Student: The target is the exodeoxyribonuclease 7 small subunit from Rickettsia africae: MTNTKTLEANISFEEALKELEEIVKKIDKGQESLETAVNSFERGILLKNHCEKKLKEARLKIEKITKLADSTVVLEEMEV

The starting binder is an antibody Fv: VH: EVQLVQSGAEVKKPGESLKISCKGSGYDSTYYLIGWVRQMPGKGLEWMGMIVMDLSVTRYSPSFQGQVTISADKSITTAYLQWSSLKASDTAMYYCARLTSGSSGDPNNPWGQGTLVTVSS VL: DIVMTQTPLSSPVTLGQPASISCRSSQSLVEKDGTQLLSWLQQRPGQPPRLLIYKATNRASGVPDRFSGSGAGTDFTLKISRVEAEDVGVYYCMQSKKLSLTFGGGTKVEIK

Predicted starting complex, target first:
Amino acid sequence: MTNTKTLEANISFEEALKELEEIVKKIDKGQESLETAVNSFERGILLKNHCEKKLKEARLKIEKITKLADSTVVLEEMEV
Amino acid sequence: EVQLVQSGAEVKKPGESLKISCKGSGYDSTYYLIGWVRQMPGKGLEWMGMIVMDLSVTRYSPSFQGQVTISADKSITTAYLQWSSLKASDTAMYYCARLTSGSSGDPNNPWGQGTLVTVSS
Amino acid sequence: DIVMTQTPLSSPVTLGQPASISCRSSQSLVEKDGTQLLSWLQQRPGQPPRLLIYKATNRASGVPDRFSGSGAGTDFTLKISRVEAEDVGVYYCMQSKKLSLTFGGGTKVEIK
């Protein structure tokens, strides 16, 4: 839908995880209507997918650094 | 064409465990929220709780908190309702449903066909 | 939890005559936008429930226009203008104002 790609591009992992935690707390409290909560569920799924994407990207970056180190070449871009 | 298909009827003795299932078919983007409803013989409908499958978040009705476990396996689009120790008072029909979509008037607002659980000595 | 009180418990009706079912909630079911978060379900004998009416007045897809919902706040009504044989079953109101969903006790509609 119109908000999926924009959300993923504009939000940091830390911001997304914080918002996801807040959504889960809200669901646990159960104070909102079902109709309002559906938007929160949908957004929670988008946030979860974004967090998983960021984790996958970080894992792949670490794996590239490990392969470069095994080839006895340490690249300066690995300097973090 | 959206369907929820439940596991078959069960006859159990008090103290036994049981896990019944509710499998979604015919769609994937609308399976994220499944609710469970109990109907005791000759009685009305009771909300037991729900799961948001993609988030693995559950919410139980107060009457059922600690009495059952709701879970899911997203990879096979299946929700579960589970007892660790059945009682005779658990004898009932159990329905799963996508009641919580908020999109009332959806022609695919499915309920499962029901799973009859009979618990007797 | 929001208590849903449904009357009558049984509604025997002559074929072709109207039926009226009442549902009262212990709390207002009005959402911030004015929407009435009350649904009506039909359960035919031996079948799972199905949605008839949502947001108090809207018929679900495939529901005949002889079914109508009305009401606001805490008082709601389901009407069947001309009861047909296929309308035999139990009717439930359900509130979605809170995630702890609750149902009315049910009204059995039968042909006398």
């Amino acid at each position: 839908m119109t908000n999926t790609k924009t959300l993923e591009a504009n939000i940091s992992f830390e911001e997304a995880l914080k918002e996801l935690e807040e959504i889960v707390k809200k669901i646990d409290k159960g104070q909102e209507s079902l109709e309002t909560a559906v938007n929160s569920f949908e957004r929670g799924i988008l946030l979860k997918n974004h967090c998983e994407k960021k984790l996958k990207e970080a894992r792949l970056k670490i794996e590239k650094i490990t392969k470069l180190a095994d080839s006895t070449v340490v690249l300066e871009e690995m300097e973090v | 064409e959206v369907q929820l298909v439940q596991s078959g009827a069960e006859v159990k003795k008090p103290g036994e465990s049981l896990k019944i299932s509710c499998k979604g078919s015919g769609y994937d983007s609308t399976y994220y929220l499944i609710g469970w409803v109990r109907q005791m013989p000759g009685k009305g409908l009771e909300w037991m709780g729900m799961i948001v499958m993609d988030l693995s978040v559950t919410r139980y009705s107060p009457s059922f908190q600690g009495q059952v476990t709701i879970s899911a396996d997203k990879s096979i689009t299946t929700a579960y309702l589970q007892w660790s120790s059945l009682k005779a008072s658990d004898t009932a029909m159990y329905y799963c449903a996508r009641l919580t979509s908020g999109s009332s008037g959806d022609p695919n607002n499915p309920w499962g066909q029901g799973t009859l659980v009979t618990v007797s000595s | 939890d929001i208590v849903m009180t449904q009357t009558p418990l049984s509604s025997p009706v002559t074929l072709g005559q109207p039926a009226s079912i009442s549902c009262r909630s212990s709390q207002s079911l009005v959402e911030k936008d004015g929407t009435q978060l009350l649904s009506w379900l039909q359960q035919r004998p031996g079948q799972p429930p199905r949605l008839l009416i949502y947001k108090a007045t809207n018929r679900a897809s495939g529901v005949p226009d002889r079914f109508s919902g009305s009401g606001a706040g805490t008082d709601f009504t389901l009407k069947i203008s001309r009861v047909e044989a296929e309308d035999v079953g139990v009717y439930y109101c359900m509130q979605s104002k809170k995630l702890s969903l609750t149902f009315g006790g049910g009204t059995k509609v039968e042909i006398k």

Where do they meet?

Tutor: At a helical surface around target Phe41, and at the target loop from Gly30 to Ser33. VH covers Phe41 and its hydrophobic neighbours, while VL CDR3 hydrogen-bonds to the backbone in and beside the loop. All structures and outcomes here are predictions, so experiments might disagree. Numbering runs sequentially along each chain; binder residues are marked VH or VL, and the rest are the target's.

Student: What does VL L37Y do?

Tutor: Predicted binding is slightly reduced, so the starting design remains the current lead. Leucine only grazes Ser33 and Glu35, whereas tyrosine rests against both and hydrogen-bonds to Glu35. However, VL Glu31 loses its bonds to Ser33 and Thr36, which may outweigh that gain.

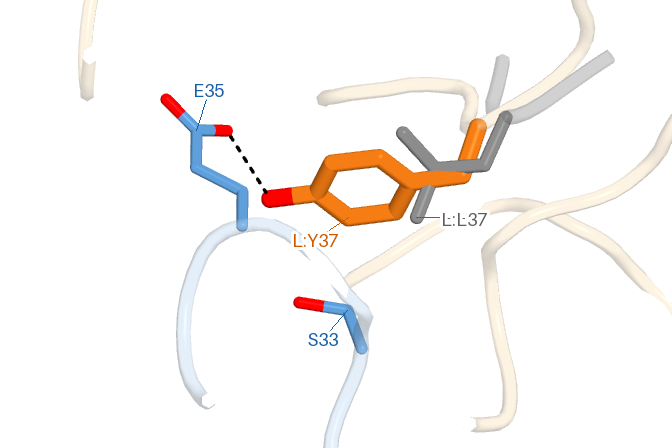
VL L37Y beside Ser33 and Glu35, with the old side chain gray, the new one orange and target residues blue. The close-ups each come from a single predicted structure, whose polar contacts are dashed; some don't hold up in repeat predictions, and the text doesn't count them.

Student: And VH T100Q with VL K97R?

Tutor: This design is slightly superior by the score and becomes the current lead. VL Arg97 keeps lysine's backbone bond to Ser33, and VH Gln100, like threonine, only brushes Val38. VL Lys98 now lies against Gln31, which may help, but neither replacement can be credited alone.

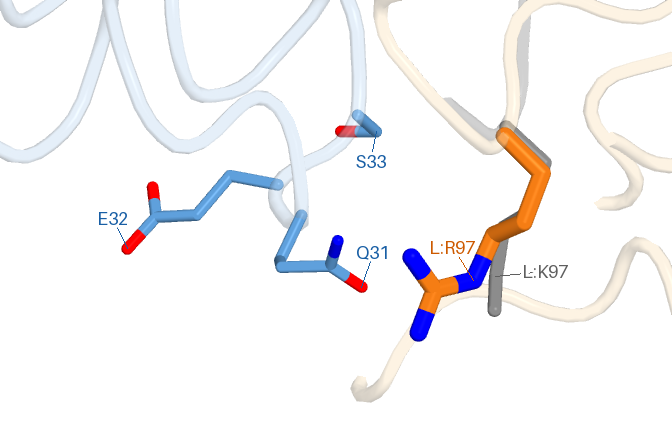
VL K97R with target Gln31, Glu32 and Ser33.

Student: What about VH Y31I?

Tutor: Predicted binding is essentially unchanged, and the current lead stays. Isoleucine keeps tyrosine's contact with Glu42 and Ile45 but cannot hydrogen-bond to Glu42, suggesting that this bond is dispensable here.

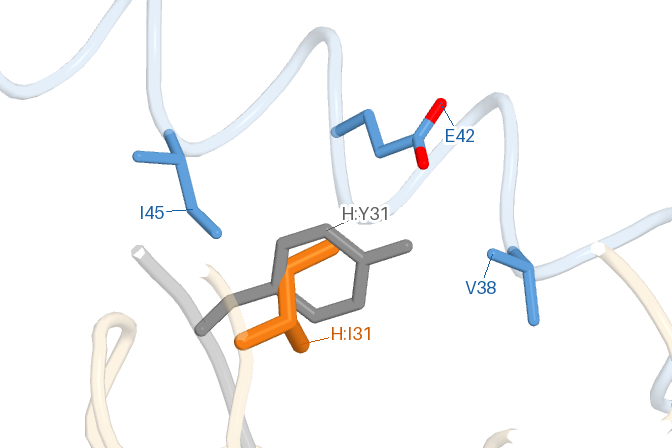
VH Y31I with target Val38, Glu42 and Ile45.

Student: How does VH V52F fare?

Tutor: It is predicted to bind more tightly, making it the current lead. Valine at this CDR2 position reaches only Phe41; phenylalanine spans Ile27, Ala37 and Phe41. The larger ring probably fills this hydrophobic patch better, even though VH Val57 loses touch with Ile27.

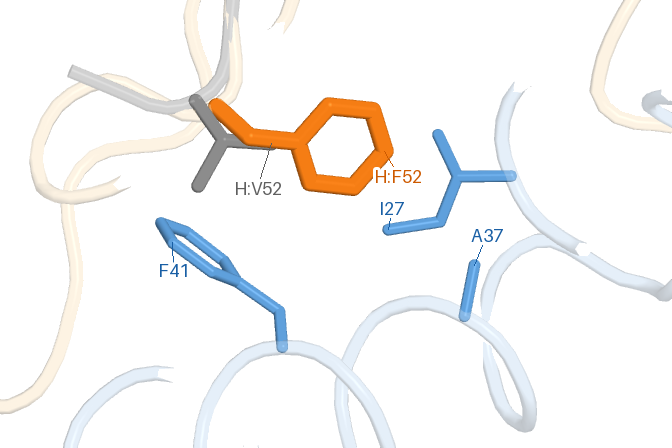
VH V52F with target Ile27, Ala37 and Phe41.

Student: Suppose VH L55I, V57D and R59Q come with VL K55Y.

Tutor: Together they are predicted to diminish binding, so none is kept. VH Asp57 trades a hydrophobic contact with Val24 for a negative charge near Asp28, a likely repulsion. VH Gln59 lacks arginine's bonds to the backbone of Ile27 and Asp28, and VH Ile55 loses leucine's contact with Lys48. A new bond from VL Tyr55 to Glu35 apparently cannot compensate.

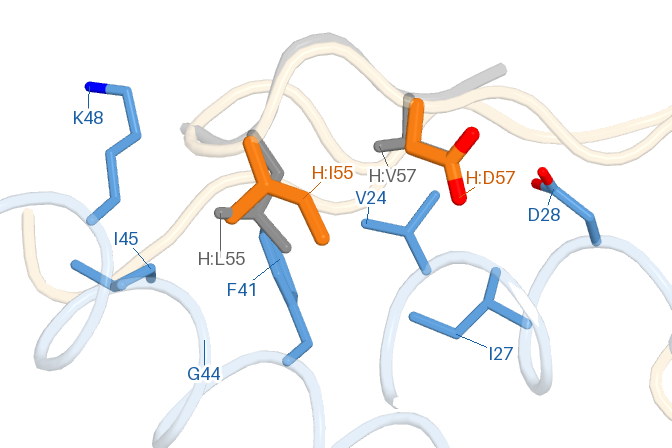
VH L55I and V57D with target Val24, Asp28, Phe41, Ile45 and Lys48.

Student: What about VH Y31K, R59T and S103K with VL E31S?

Tutor: Predicted binding is greatly reduced, and the current lead stands. VH Lys31 abandons tyrosine's contacts with Val38, Phe41 and Glu42. Hydrogen bonds also disappear: VH Thr59 loses those to the Ile27 and Asp28 backbone, VH Lys103 that to Glu35, and VL Ser31 that to Ser33. Any of these losses could contribute.

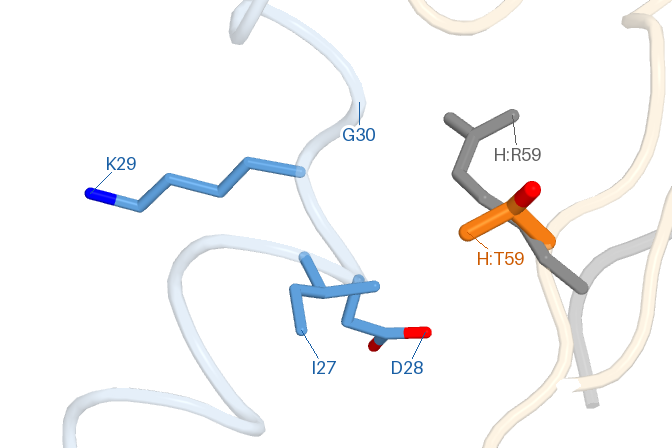
VH R59T with target Ile27, Asp28, Lys29 and Gly30.

Student: And VL L37Y paired with VL K98Q?

Tutor: It is probably inferior by the score, and is set aside. VL Lys98 lies along Gln31, bonding to its backbone and side chain, while glutamine only skims the loop. VL Tyr37 again gains a bond to Glu35 as VL Glu31 loses its bond to Ser33. Both changes may loosen the hold on the loop.

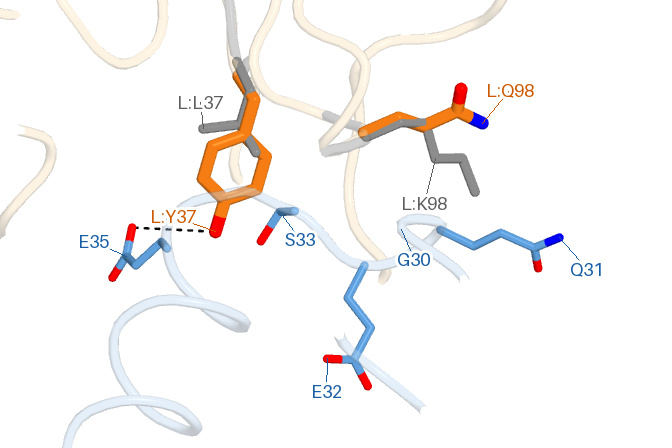
VL K98Q and L37Y with target Gly30 to Ser33 and Glu35.

Student: What happens with VH T58H and VL R97L?

Tutor: The design is predicted to bind more weakly and is dropped. The replaced residues' contacts don't explain why: VH His58 stays marginal to Asp28, and VL Leu97 keeps the backbone bond to Ser33. Elsewhere, VH Tyr31 loses Val38, Phe41 and Glu42, so the effect may be indirect.

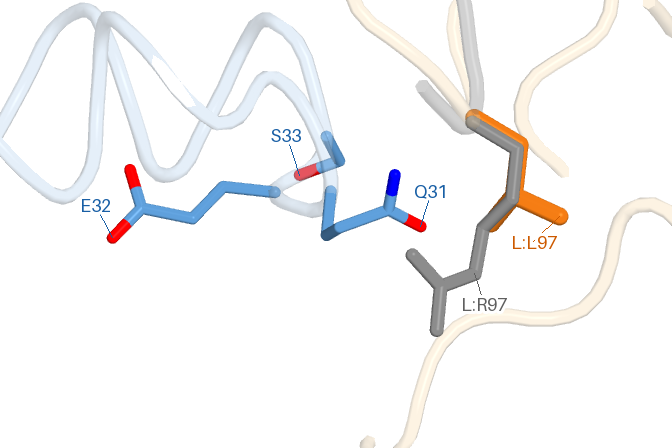
VL R97L with target Gln31, Glu32 and Ser33.

Student: How about VH Y32I and Q100E with VL E31D and K98Q?

Tutor: Predicted binding is reduced, leaving the current lead in place. Both VH positions have little target contact before or after. VL Asp31 keeps the Ser33 bond but sits near the like-charged Glu35, and VL Gln98 again gives up the Gln31 bonds. Those are plausible costs, as is the loss of Phe41 contact by VH Tyr31 and VH Leu33.

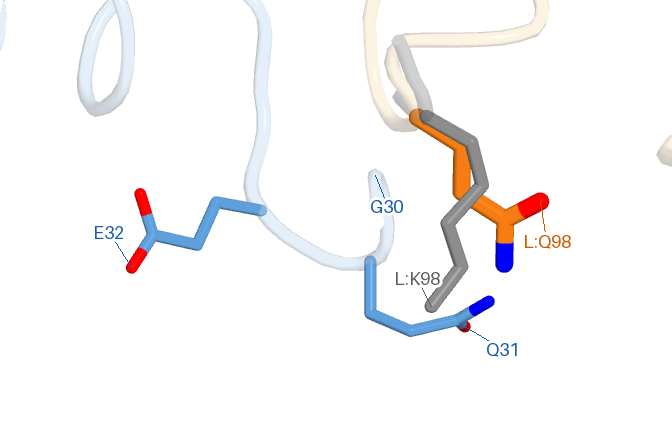
VL K98Q with target Gly30, Gln31 and Glu32.

Student: What does VH T30E do alone?

Tutor: It leaves predicted binding about the same and is not adopted. Threonine is at the fringe of Lys5 and Ile45, and glutamate makes no lasting contact, so there seems to be little at stake.

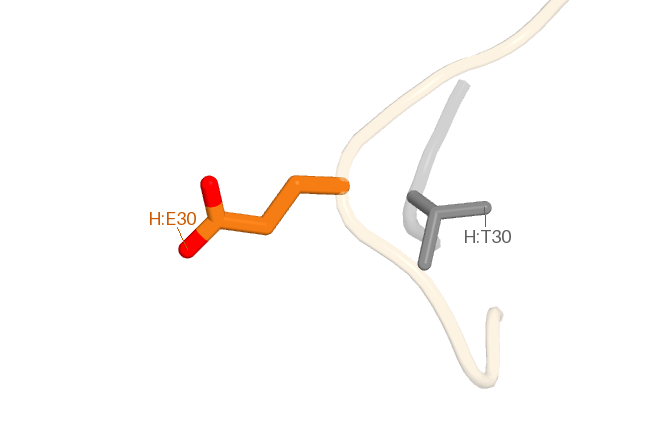
VH T30E, with the old binder laid onto the new pose and no target residue near enough to draw.

Student: And VH Y32V, L55F and R59F with VL K98Q?

Tutor: This design is inferior by the score, so the current lead holds. VH Val32 gains contact with Val38, Phe41 and Glu42, but VH Tyr31 loses those same partners. VH Phe55 additionally reaches Leu20, while VH Phe59 forfeits arginine's bonds to the target backbone and VL Gln98 loses those to Gln31. Extra hydrophobic contact seems a poor substitute for these polar anchors.

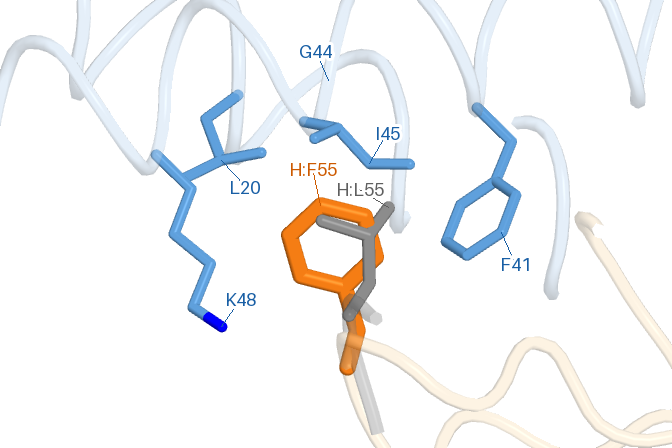
VH L55F with target Leu20, Phe41, Gly44, Ile45 and Lys48.

Student: What if VL K98Q accompanies VH Y32I, L33V and V57L?

Tutor: Predicted binding is roughly unchanged, and nothing carries forward. VH Ile32 stays peripheral, VH Val33 still meets Phe41, and VH Leu57 adds Ile27 to valine's contact with Val24. This time VL Gln98 retains a hydrogen bond to Gln31, which may help explain why this combination is tolerated.

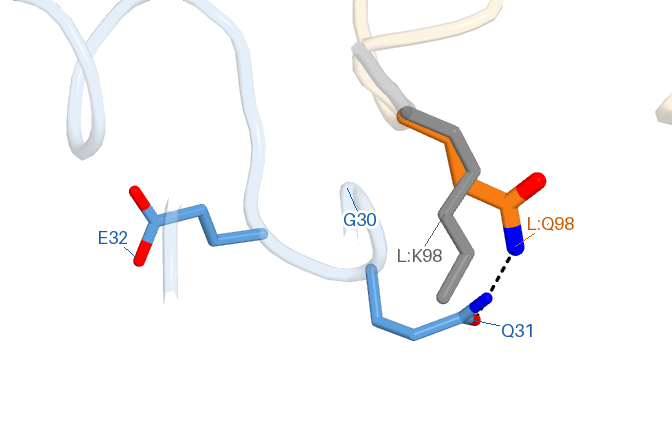
VL K98Q beside target Gly30, Gln31 and Glu32.

Student: How do VH Y31D and N108F fare with VL E31D and S100T?

Tutor: They are predicted to diminish binding and are discarded. VH Asp31 touches Ile45 instead of Val38, Phe41 and Glu42, and an acid may suit the neighbourhood of Glu42 poorly. VH Phe108 gains Leu34, but VH Leu99 loses it. VL Asp31 keeps the Ser33 bond, while VL Thr100 loses serine's faint contact with Gly30. No single cause is isolated.

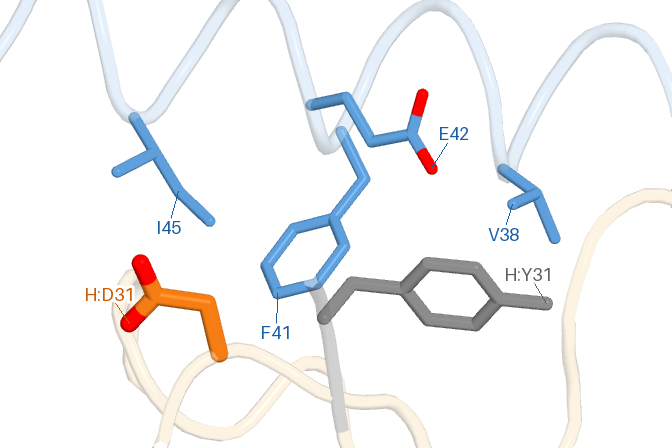
VH Y31D with target Val38, Phe41, Glu42 and Ile45.

Student: What about VH L33V, D54G, S101A and D106A?

Tutor: These are predicted to boost binding, and the design becomes the current lead. VH Val33 preserves the Phe41 contact, and VH Ala101 settles against Glu35, which serine only grazes. VH Gly54 largely gives up aspartate's contacts with Phe41, Ile45 and Lys48, and VH position 106 has no stable contact either way. The contacts hardly explain the gain. Removing two negative charges may suit a site with several acidic residues, but that is an inference about the group.

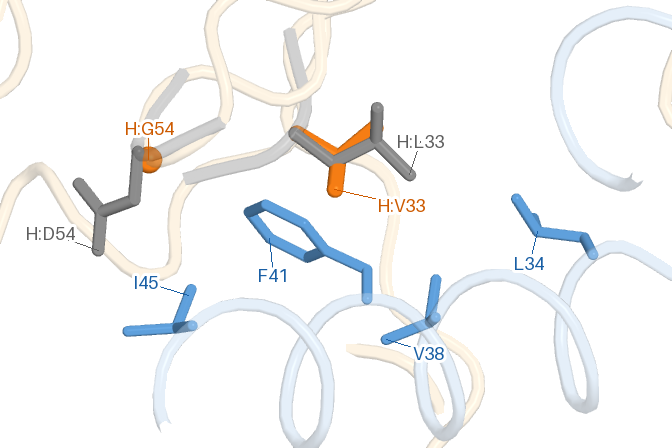
VH D54G and L33V with target Leu34, Val38, Phe41 and Ile45.

Student: And VH L99M?

Tutor: Predicted binding is about level, so leucine stays. Both side chains rest against Leu34, suggesting that either hydrophobic residue serves. New contacts elsewhere, including a salt bridge from VH Asp28 to Lys5, bring no evident benefit.

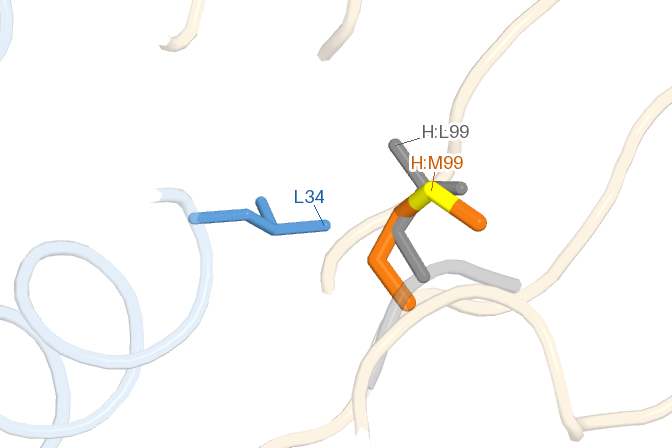
VH L99M with target Leu34.

Student: Which design is best overall?

Tutor: The one carrying VH L33V, V52F, D54G, T100Q, S101A and D106A with VL K97R. It is far superior to the start by the score, and its interface is predicted with confidence.

Its sequence is: VH: EVQLVQSGAEVKKPGESLKISCKGSGYDSTYYVIGWVRQMPGKGLEWMGMIFMGLSVTRYSPSFQGQVTISADKSITTAYLQWSSLKASDTAMYYCARLQAGSSGAPNNPWGQGTLVTVSS VL: DIVMTQTPLSSPVTLGQPASISCRSSQSLVEKDGTQLLSWLQQRPGQPPRLLIYKATNRASGVPDRFSGSGAGTDFTLKISRVEAEDVGVYYCMQSRKLSLTFGGGTKVEIK

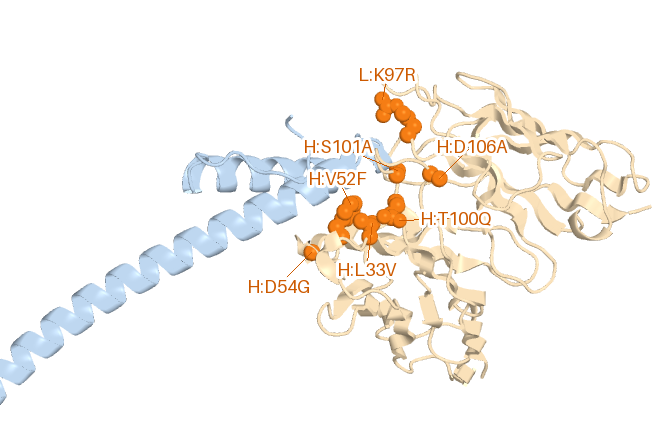
The final complex, with the target pale blue, the binder pale orange and side chains that differ from the start as orange spheres.

Student: So what does this target want from a binder?

Tutor: The predictions favor hydrophobic cover for the helices and hydrogen bonds for the loop. VH Phe52, spanning Ile27, Ala37 and Phe41, is the one gain traced to a single replacement. Aliphatic side chains at VH 33, 55 and 57 extend that cover, leucine or methionine at VH 99 meets Leu34, and tyrosine or isoleucine at VH 31 meets Glu42 and Ile45.

Around the loop, they favor long hydrogen-bond donors, with VH Arg59 reaching the backbone from Ile27 to Lys29 and VL Lys98 holding Gln31. VL Glu31 bonds to Ser33, and VL CDR3 pairs backbone to backbone with the target.

They disfavor giving up those bonds for extra bulk, placing tyrosine at VL 37 or a charge at VH 31, and bringing acids close to Asp28 or Glu35. Most of these cautions come from combined replacements, so each is less certain than the case for VH Phe52.